# A nanobody against a DUF6522 family protein

The target is a DUF6522 family protein from Roseobacteraceae, or possibly one domain of it. The site spans several strands and neighbouring helices, mixing hydrophobic and charged side chains.

Target sequence: MKLSLANGQVTVDGADLAPLLAMEPDGLRRKMRDGDVRILSETGEGDDAGRQRVTFWTKQWRVRLTCDAEGVVVKQSRARIGP

Starting nanobody: QVQLVESGGGSVQAGGSLRLSCAASGNISSVRAMGWFRQAPGKEREGVAALFIVGGIPYYADSVKGRFTVSLDNAKNTVYLQMNSLKPEDTALYYCAAISWYWDSPSGKVIITQYWGQGTQVTVSA

Predicted complex (target, then binder):
Amino acid sequence: MKLSLANGQVTVDGADLAPLLAMEPDGLRRKMRDGDVRILSETGEGDDAGRQRVTFWTKQWRVRLTCDAEGVVVKQSRARIGP
Amino acid sequence: QVQLVESGGGSVQAGGSLRLSCAASGNISSVRAMGWFRQAPGKEREGVAALFIVGGIPYYADSVKGRFTVSLDNAKNTVYLQMNSLKPEDTALYYCAAISWYWDSPSGKVIITQYWGQGTQVTVSA
Repeated sequence: MKLSLANGQVTVDGADLAPLLAMEPDGLRRKMRDGDVRILSETGEGDDAGRQRVTFWTKQWRVRLTCDAEGVVVKQSRARIGP
Repeated sequence: QVQLVESGGGSVQAGGSLRLSCAASGNISSVRAMGWFRQAPGKEREGVAALFIVGGIPYYADSVKGRFTVSLDNAKNTVYLQMNSLKPEDTALYYCAAISWYWDSPSGKVIITQYWGQGTQVTVSA
């Protein structure tokens, strides 16, 4: 999986992200519209210089993606946080 | 086009308190969360606290739970970090952050934009 990192933005394909959150792309779009997805993004410093970490929450899942300076995901974690 | 201005940093003895402020201006209607990150010398930058605007849901790192409180003054577009029971380990440069996101229907992509302040130093002496 590869993220786009340009102009202070992180871009992720909804078709890539949605399965990680156990849904289809249209389901993810609707949850984002309804305020049911929470996102944090951070840039790395020190040992993680040049890396970006993005965290996605729904009621059921927390997904974390860490990518390198080219946007290639180098770490991925997923935890179930609800029913 | 979101500008963030932090204030309230300084020096305090262990056990003391400080309150950080971050005023947001510009295109703030698109902002979905505001929060605080910190970086100590020789350590990775870490998330400290955030407030998700829809629902008013806070997030706290485990190291600060029960000691730090994030809040928002909607009239002033200002997020606060109340830091109580400060420890020397809390010494760091504290950054305000704002984040927006949306689904871009033509492309089917999730677009995430993040804005940073310049940081304010917090120093906690033993």

Every structure and effect described here is predicted, and none is measured. Numbering runs sequentially along each chain and follows no antibody scheme.

Initially, the binder's CDR3 loop forms backbone hydrogen bonds with target Val10, Val12 and Gly14, while CDR2 covers target Arg38, Leu40 and Trp57. Each design makes replacements in the best binder so far, called the reference, and is compared with it.

## Phenylalanine 52 to leucine, threonine 113 to valine

This pair is predicted to destabilize the complex. In CDR2, Phe52 touches target Arg38, Leu40 and Trp57, whereas leucine reaches only Arg38. In CDR3, valine lacks threonine's hydroxyl and loses the hydrogen bond to target Gln9. Either loss could be responsible.

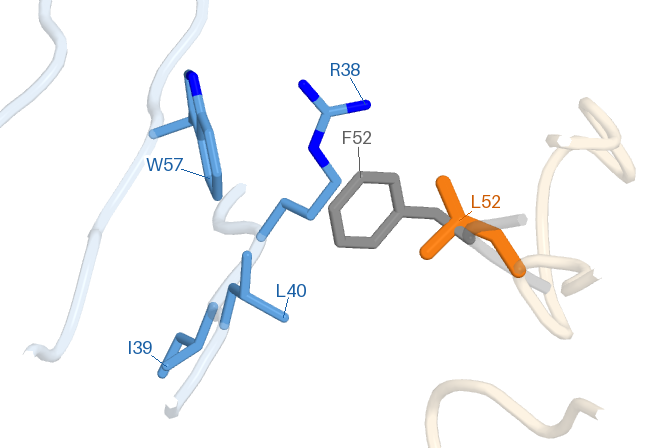
Phenylalanine 52 to leucine near target Arg38, Leu40 and Trp57, with the old side chain gray, the new orange and target residues blue. These views use one predicted model apiece and draw its polar contacts as dashes; the discussion ignores those that don't recur across predictions.

## Phenylalanine 52 to isoleucine, tyrosine 102 to phenylalanine

Computed binding goes down with these replacements. Isoleucine also keeps only target Arg38, and binder Tyr59 loses target Leu40. Either ring at CDR3 position 102 merely grazes target Met32, making position 52 the likelier cause.

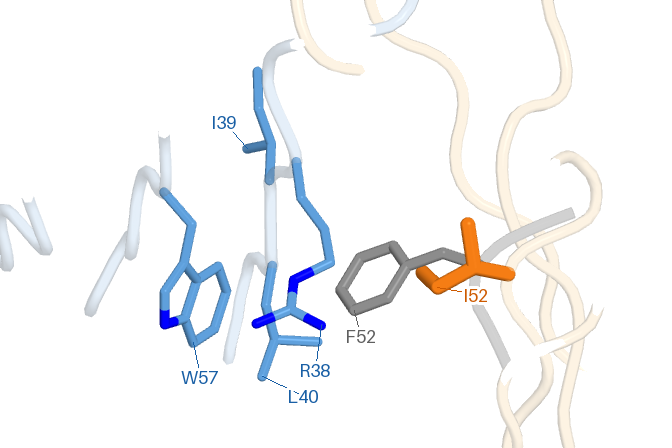
Phenylalanine 52 to isoleucine near target Arg38, Leu40 and Trp57.

## Phenylalanine 52 to glycine

With glycine, the modelled interface deteriorates. Position 52 loses all stable contact, and binder Phe37, Ile57 and Tyr59 each lose packing too. The ring probably both covers the target and supports surrounding contacts.

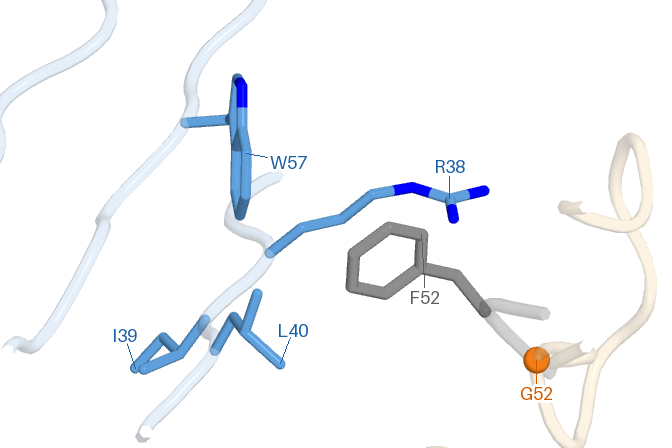
Phenylalanine 52 to glycine near target Arg38, Leu40 and Trp57.

## Tryptophan 103 to phenylalanine, threonine 113 to aspartate

This design is predicted to bind more tightly and becomes the reference. The smaller CDR3 ring gives up target Gly14 and Pro25 but stays against Leu28, Arg29 and Met32 on the helix. Asp113 preserves the hydrogen bond to target Gln9, and binder Trp101 gains target Met32. Neither replacement can be credited separately.

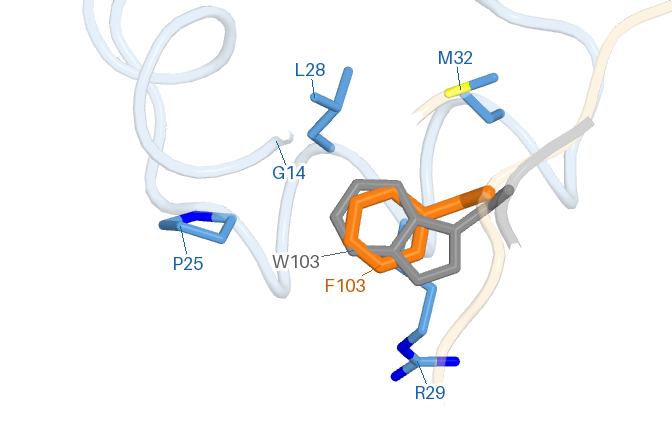
Tryptophan 103 to phenylalanine near target Leu28, Arg29 and Met32.

## Valine 54 to histidine, valine 110 to methionine

Computed binding goes down sharply for this pair. CDR2 position 54 makes little contact with either side chain. In CDR3, Val110 rests on target Val12 and Met32; methionine leaves the Val12 side chain and adds Leu17, Leu28, Ile39 and Phe56. The longer chain may crowd this hydrophobic pocket, although histidine could also contribute.

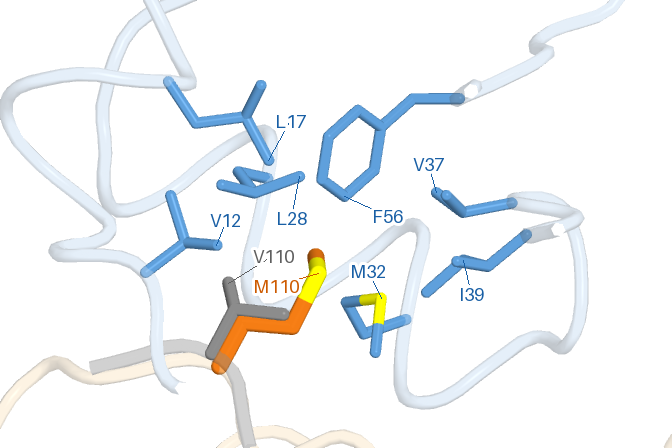
Valine 110 to methionine among target Val12, Leu17, Leu28, Met32 and Phe56.

## Glycine 108 to proline

Proline leaves computed binding essentially unchanged and is not kept. This CDR3 position retains its backbone hydrogen bond to target Gly14 and adds packing there. Losses nearby, including the salt bridge from binder Lys109 to target Asp13, may offset that gain.

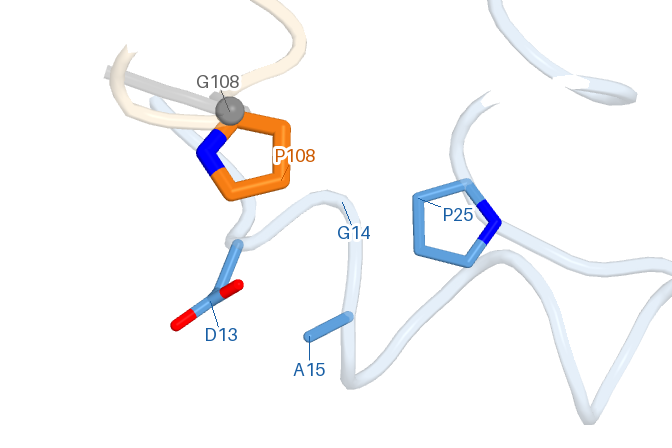
Glycine 108 to proline near target Asp13 and Gly14.

## Phenylalanine 52 to isoleucine, isoleucine 112 to valine

Together these are predicted to destabilize the complex greatly. Position 52 loses target Trp57, while the shortened CDR3 residue 112 keeps target Val10 and Ile39 but no longer reaches Phe56. Thinner hydrophobic packing in both loops is a plausible cause.

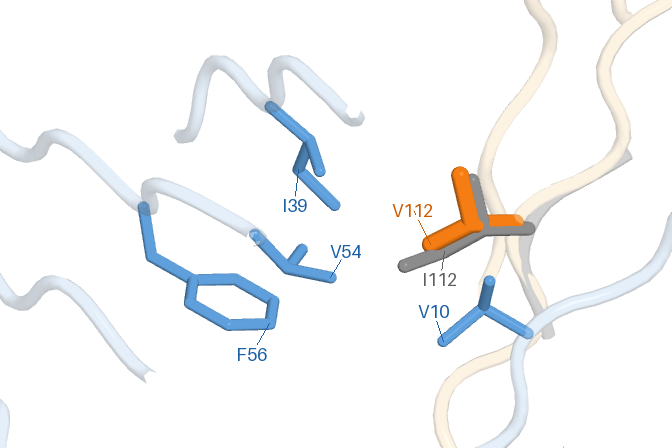
Isoleucine 112 to valine near target Val10, Ile39 and Phe56.

## Isoleucine 112 to tyrosine

The modelled interface improves with tyrosine, giving a new reference. Tyr112 loses target Phe56 but holds Val10 and Ile39, extends to Leu40 and Ser41, and hydrogen-bonds to the Ser41 backbone. A ring with a polar tip seems suited to this strand, which offers both hydrophobic surface and a backbone partner. Binder Tyr59 also gains a hydrogen bond to target Glu42.

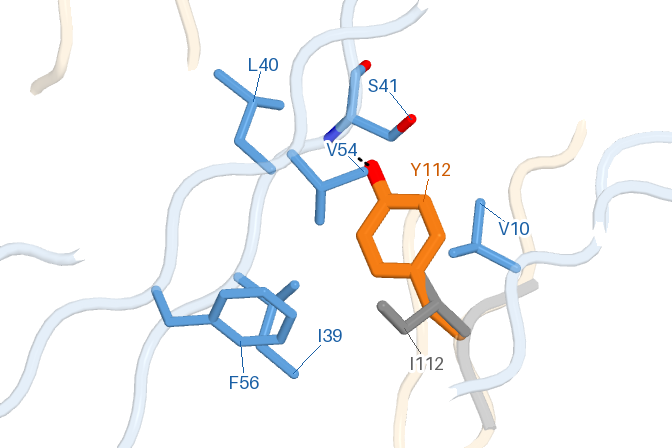
Isoleucine 112 to tyrosine near target Val10, Ile39, Leu40 and Ser41.

## Glutamine 114 to threonine

Threonine is predicted to stabilize the complex and joins the reference. This CDR3 position loses its hydrogen bond to the target Ser41 backbone and makes no lasting contact, while binder Phe52 gains target Ile39. The local contacts do not explain the improvement.

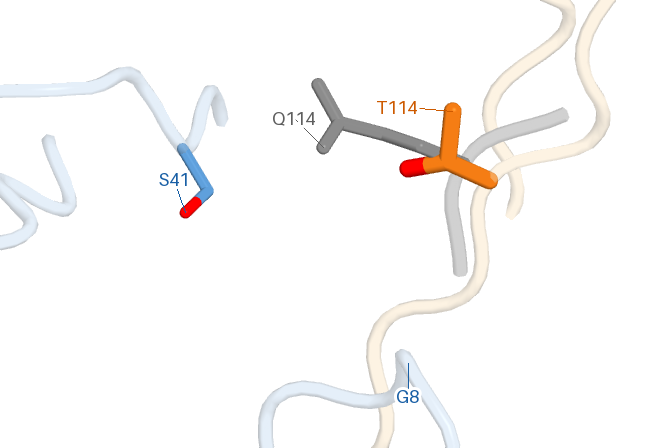
Glutamine 114 to threonine near target Gly8 and Ser41.

## Tryptophan 101 to tyrosine

Computed binding holds level with tyrosine, so Trp101 stays in CDR3. Both rings lie against target Arg38 and Ile39 and hydrogen-bond to the Val37 backbone. Tyrosine exchanges packing on target Met32 for a hydrogen bond to the Ile39 backbone, apparently an even trade.

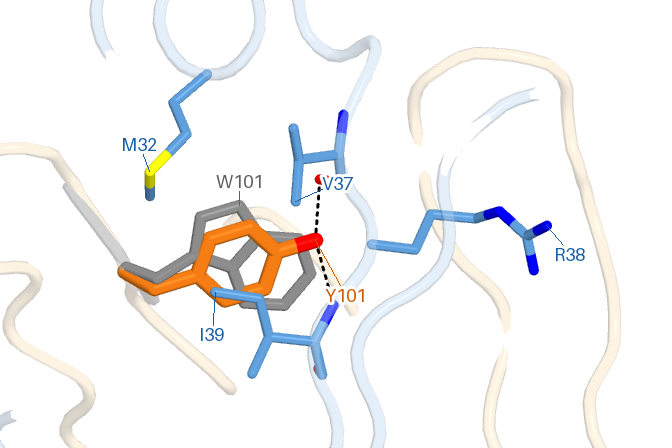
Tryptophan 101 to tyrosine near target Met32, Val37, Arg38 and Ile39.

## Phenylalanine 103 to tyrosine

The tyrosine design is predicted to bind about as well as the reference, which stands. The ring covers the same target residues, Leu28, Arg29 and Met32, and its hydroxyl finds no hydrogen-bond partner on the target.

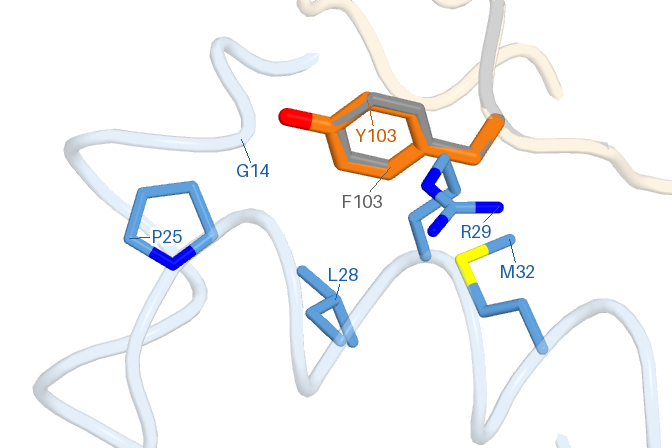
Phenylalanine 103 to tyrosine near target Leu28, Arg29 and Met32.

## Arginine 32 to tryptophan

With tryptophan in CDR1, the nanobody is predicted to bind more weakly. Binder Arg32 only brushes target Met32 and Arg33. Tryptophan settles against target Gly35, while binder Phe52 loses target Ile39, so the added bulk may disturb neighbouring packing.

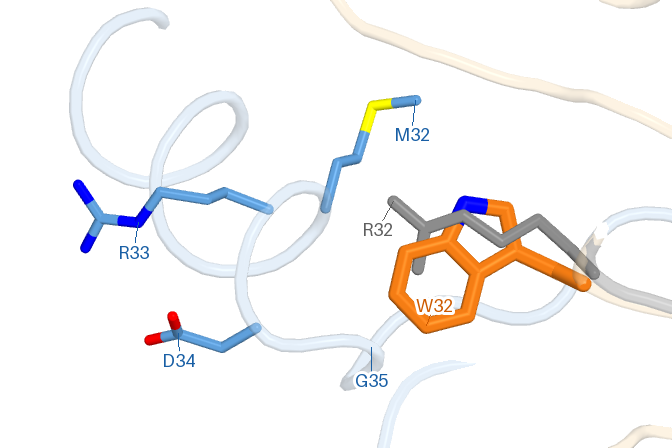
Arginine 32 to tryptophan near target Met32, Arg33 and Gly35.

## Tyrosine 102 to phenylalanine

Removing this hydroxyl makes no clear difference to computed binding, and Tyr102 remains. Both rings have only marginal contact with target Met32. This supports the inference that Ile52 caused the decline when the two replacements were paired.

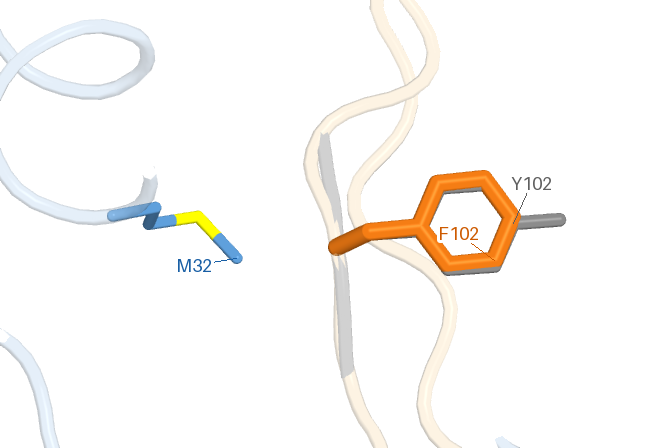
Tyrosine 102 to phenylalanine near target Met32.

## Phenylalanine 103 to tryptophan

Restoring tryptophan leaves the modelled interface about as good, and Phe103 stays. The larger ring regains target Gly14 and Pro25, while binder Trp101 loses target Met32. This hints that Asp113 drove the earlier paired gain, though the surrounding sequence has since changed.

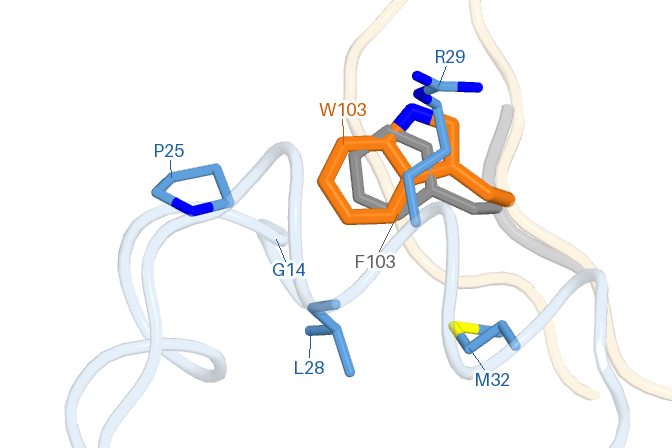
Phenylalanine 103 to tryptophan near target Gly14, Pro25 and Met32.

## Glycine 108 to glutamine

Glutamine is predicted to be neutral and is not adopted. The hydrogen bond to target Gly14 persists and the side chain adds no contact, suggesting that this position works through its backbone.

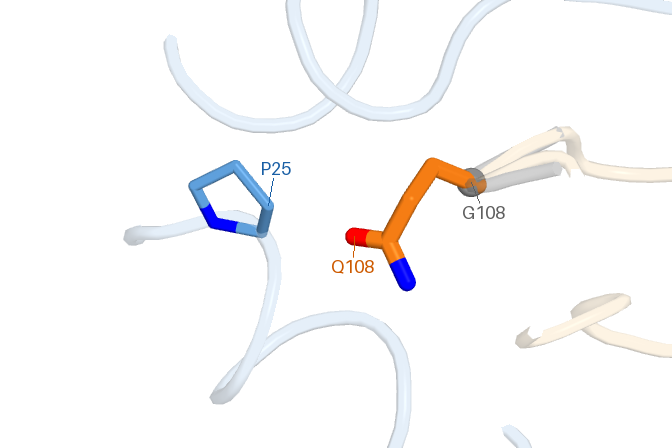
Glycine 108 to glutamine near target Pro25.

## Tyrosine 59 to arginine

Computed binding goes down with arginine. In CDR2, Tyr59 lies against target Leu40, Glu42 and Trp57 and hydrogen-bonds to Glu42 and Arg53. Arginine keeps Leu40 and Trp57 but loses both bonds, and its positive charge probably meets repulsion from target Arg53 and Arg64.

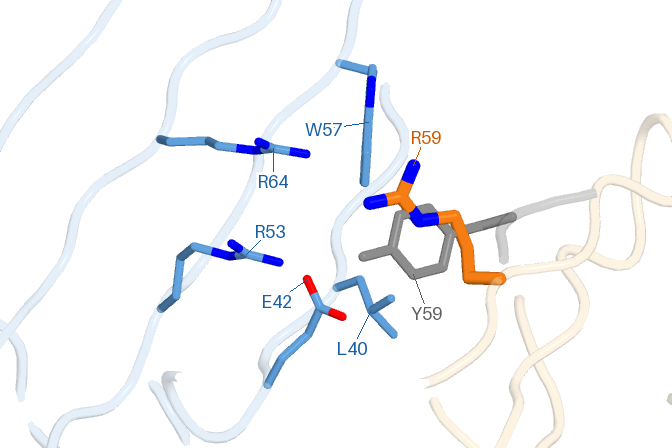
Tyrosine 59 to arginine near target Glu42, Arg53 and Arg64.

## Tyrosine 112 to leucine

Leucine is predicted to destabilize the complex. It retains target Val10 and Ile39 but loses Leu40 and Ser41, including the hydrogen bond to the latter. Hydrophobicity alone apparently cannot match tyrosine's reach and hydroxyl.

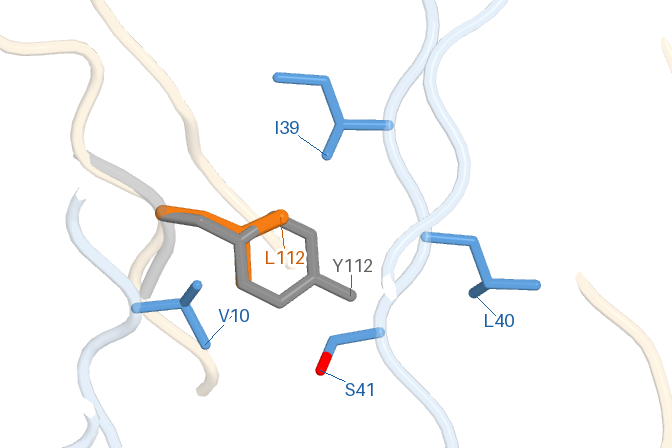
Tyrosine 112 to leucine near target Val10, Ile39, Leu40 and Ser41.

## Isoleucine 57 to glutamine, tyrosine 59 to tryptophan

The modelled interface deteriorates severely with this CDR2 pair. Gln57 loses isoleucine's packing against target Arg38. Trp59 scarcely reaches target Glu42 and forfeits tyrosine's packing and hydrogen bonds, perhaps because the larger ring fits poorly. The two effects cannot be separated.

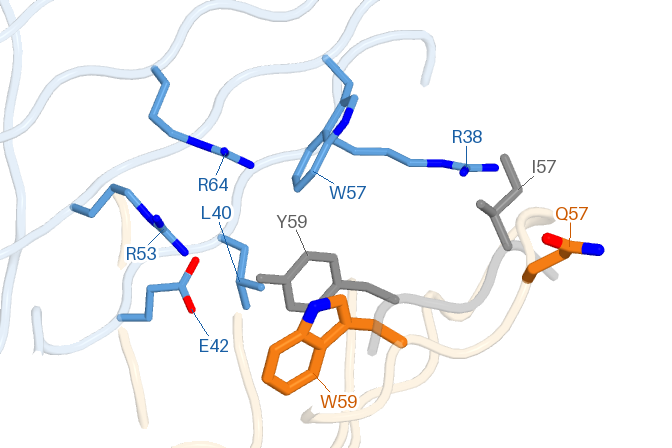
Isoleucine 57 to glutamine and tyrosine 59 to tryptophan near target Arg38, Glu42 and Trp57.

## The resulting nanobody

The best design carries tryptophan 103 to phenylalanine, isoleucine 112 to tyrosine, threonine 113 to aspartate and glutamine 114 to threonine. It is predicted to bind far more tightly than the starting nanobody, and its interface is modelled with confidence.

Final sequence: QVQLVESGGGSVQAGGSLRLSCAASGNISSVRAMGWFRQAPGKEREGVAALFIVGGIPYYADSVKGRFTVSLDNAKNTVYLQMNSLKPEDTALYYCAAISWYFDSPSGKVIYDTYWGQGTQVTVSA

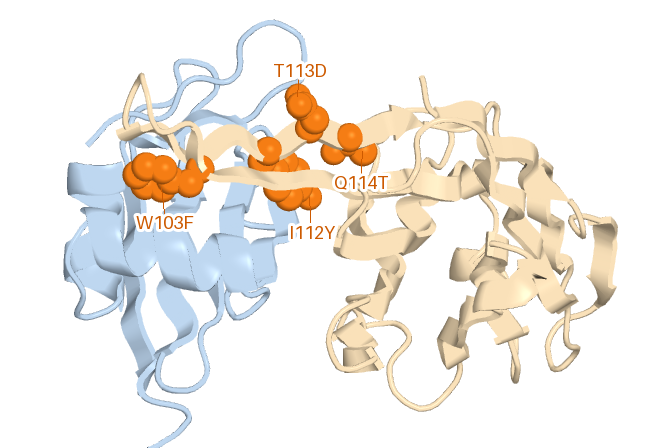
The final complex, with the target pale blue, the binder pale orange and side chains that differ from the start as orange spheres.

## What this target wants from a binder

The predictions favor a CDR3 whose backbone at 108, 110 and 112 pairs with target Gly14, Val12 and Val10. Tyrosine is preferred at 112, where it combines packing with a hydrogen bond to target Ser41. Binder position 101 accepts tryptophan or tyrosine, and 103 accepts either of these or phenylalanine. Threonine is favored at 114 and, less certainly, aspartate at 113.

In CDR2, the predictions favor Phe52 over target Arg38 and Trp57, and Tyr59 bonded to target Glu42 and Arg53. Keeping binder Val54, Ile57 and, in CDR3, Val110 looks prudent, though that evidence comes from paired replacements. The models argue against glycine or aliphatic residues at 52, aliphatic residues at 112, arginine at 59 and tryptophan at 32.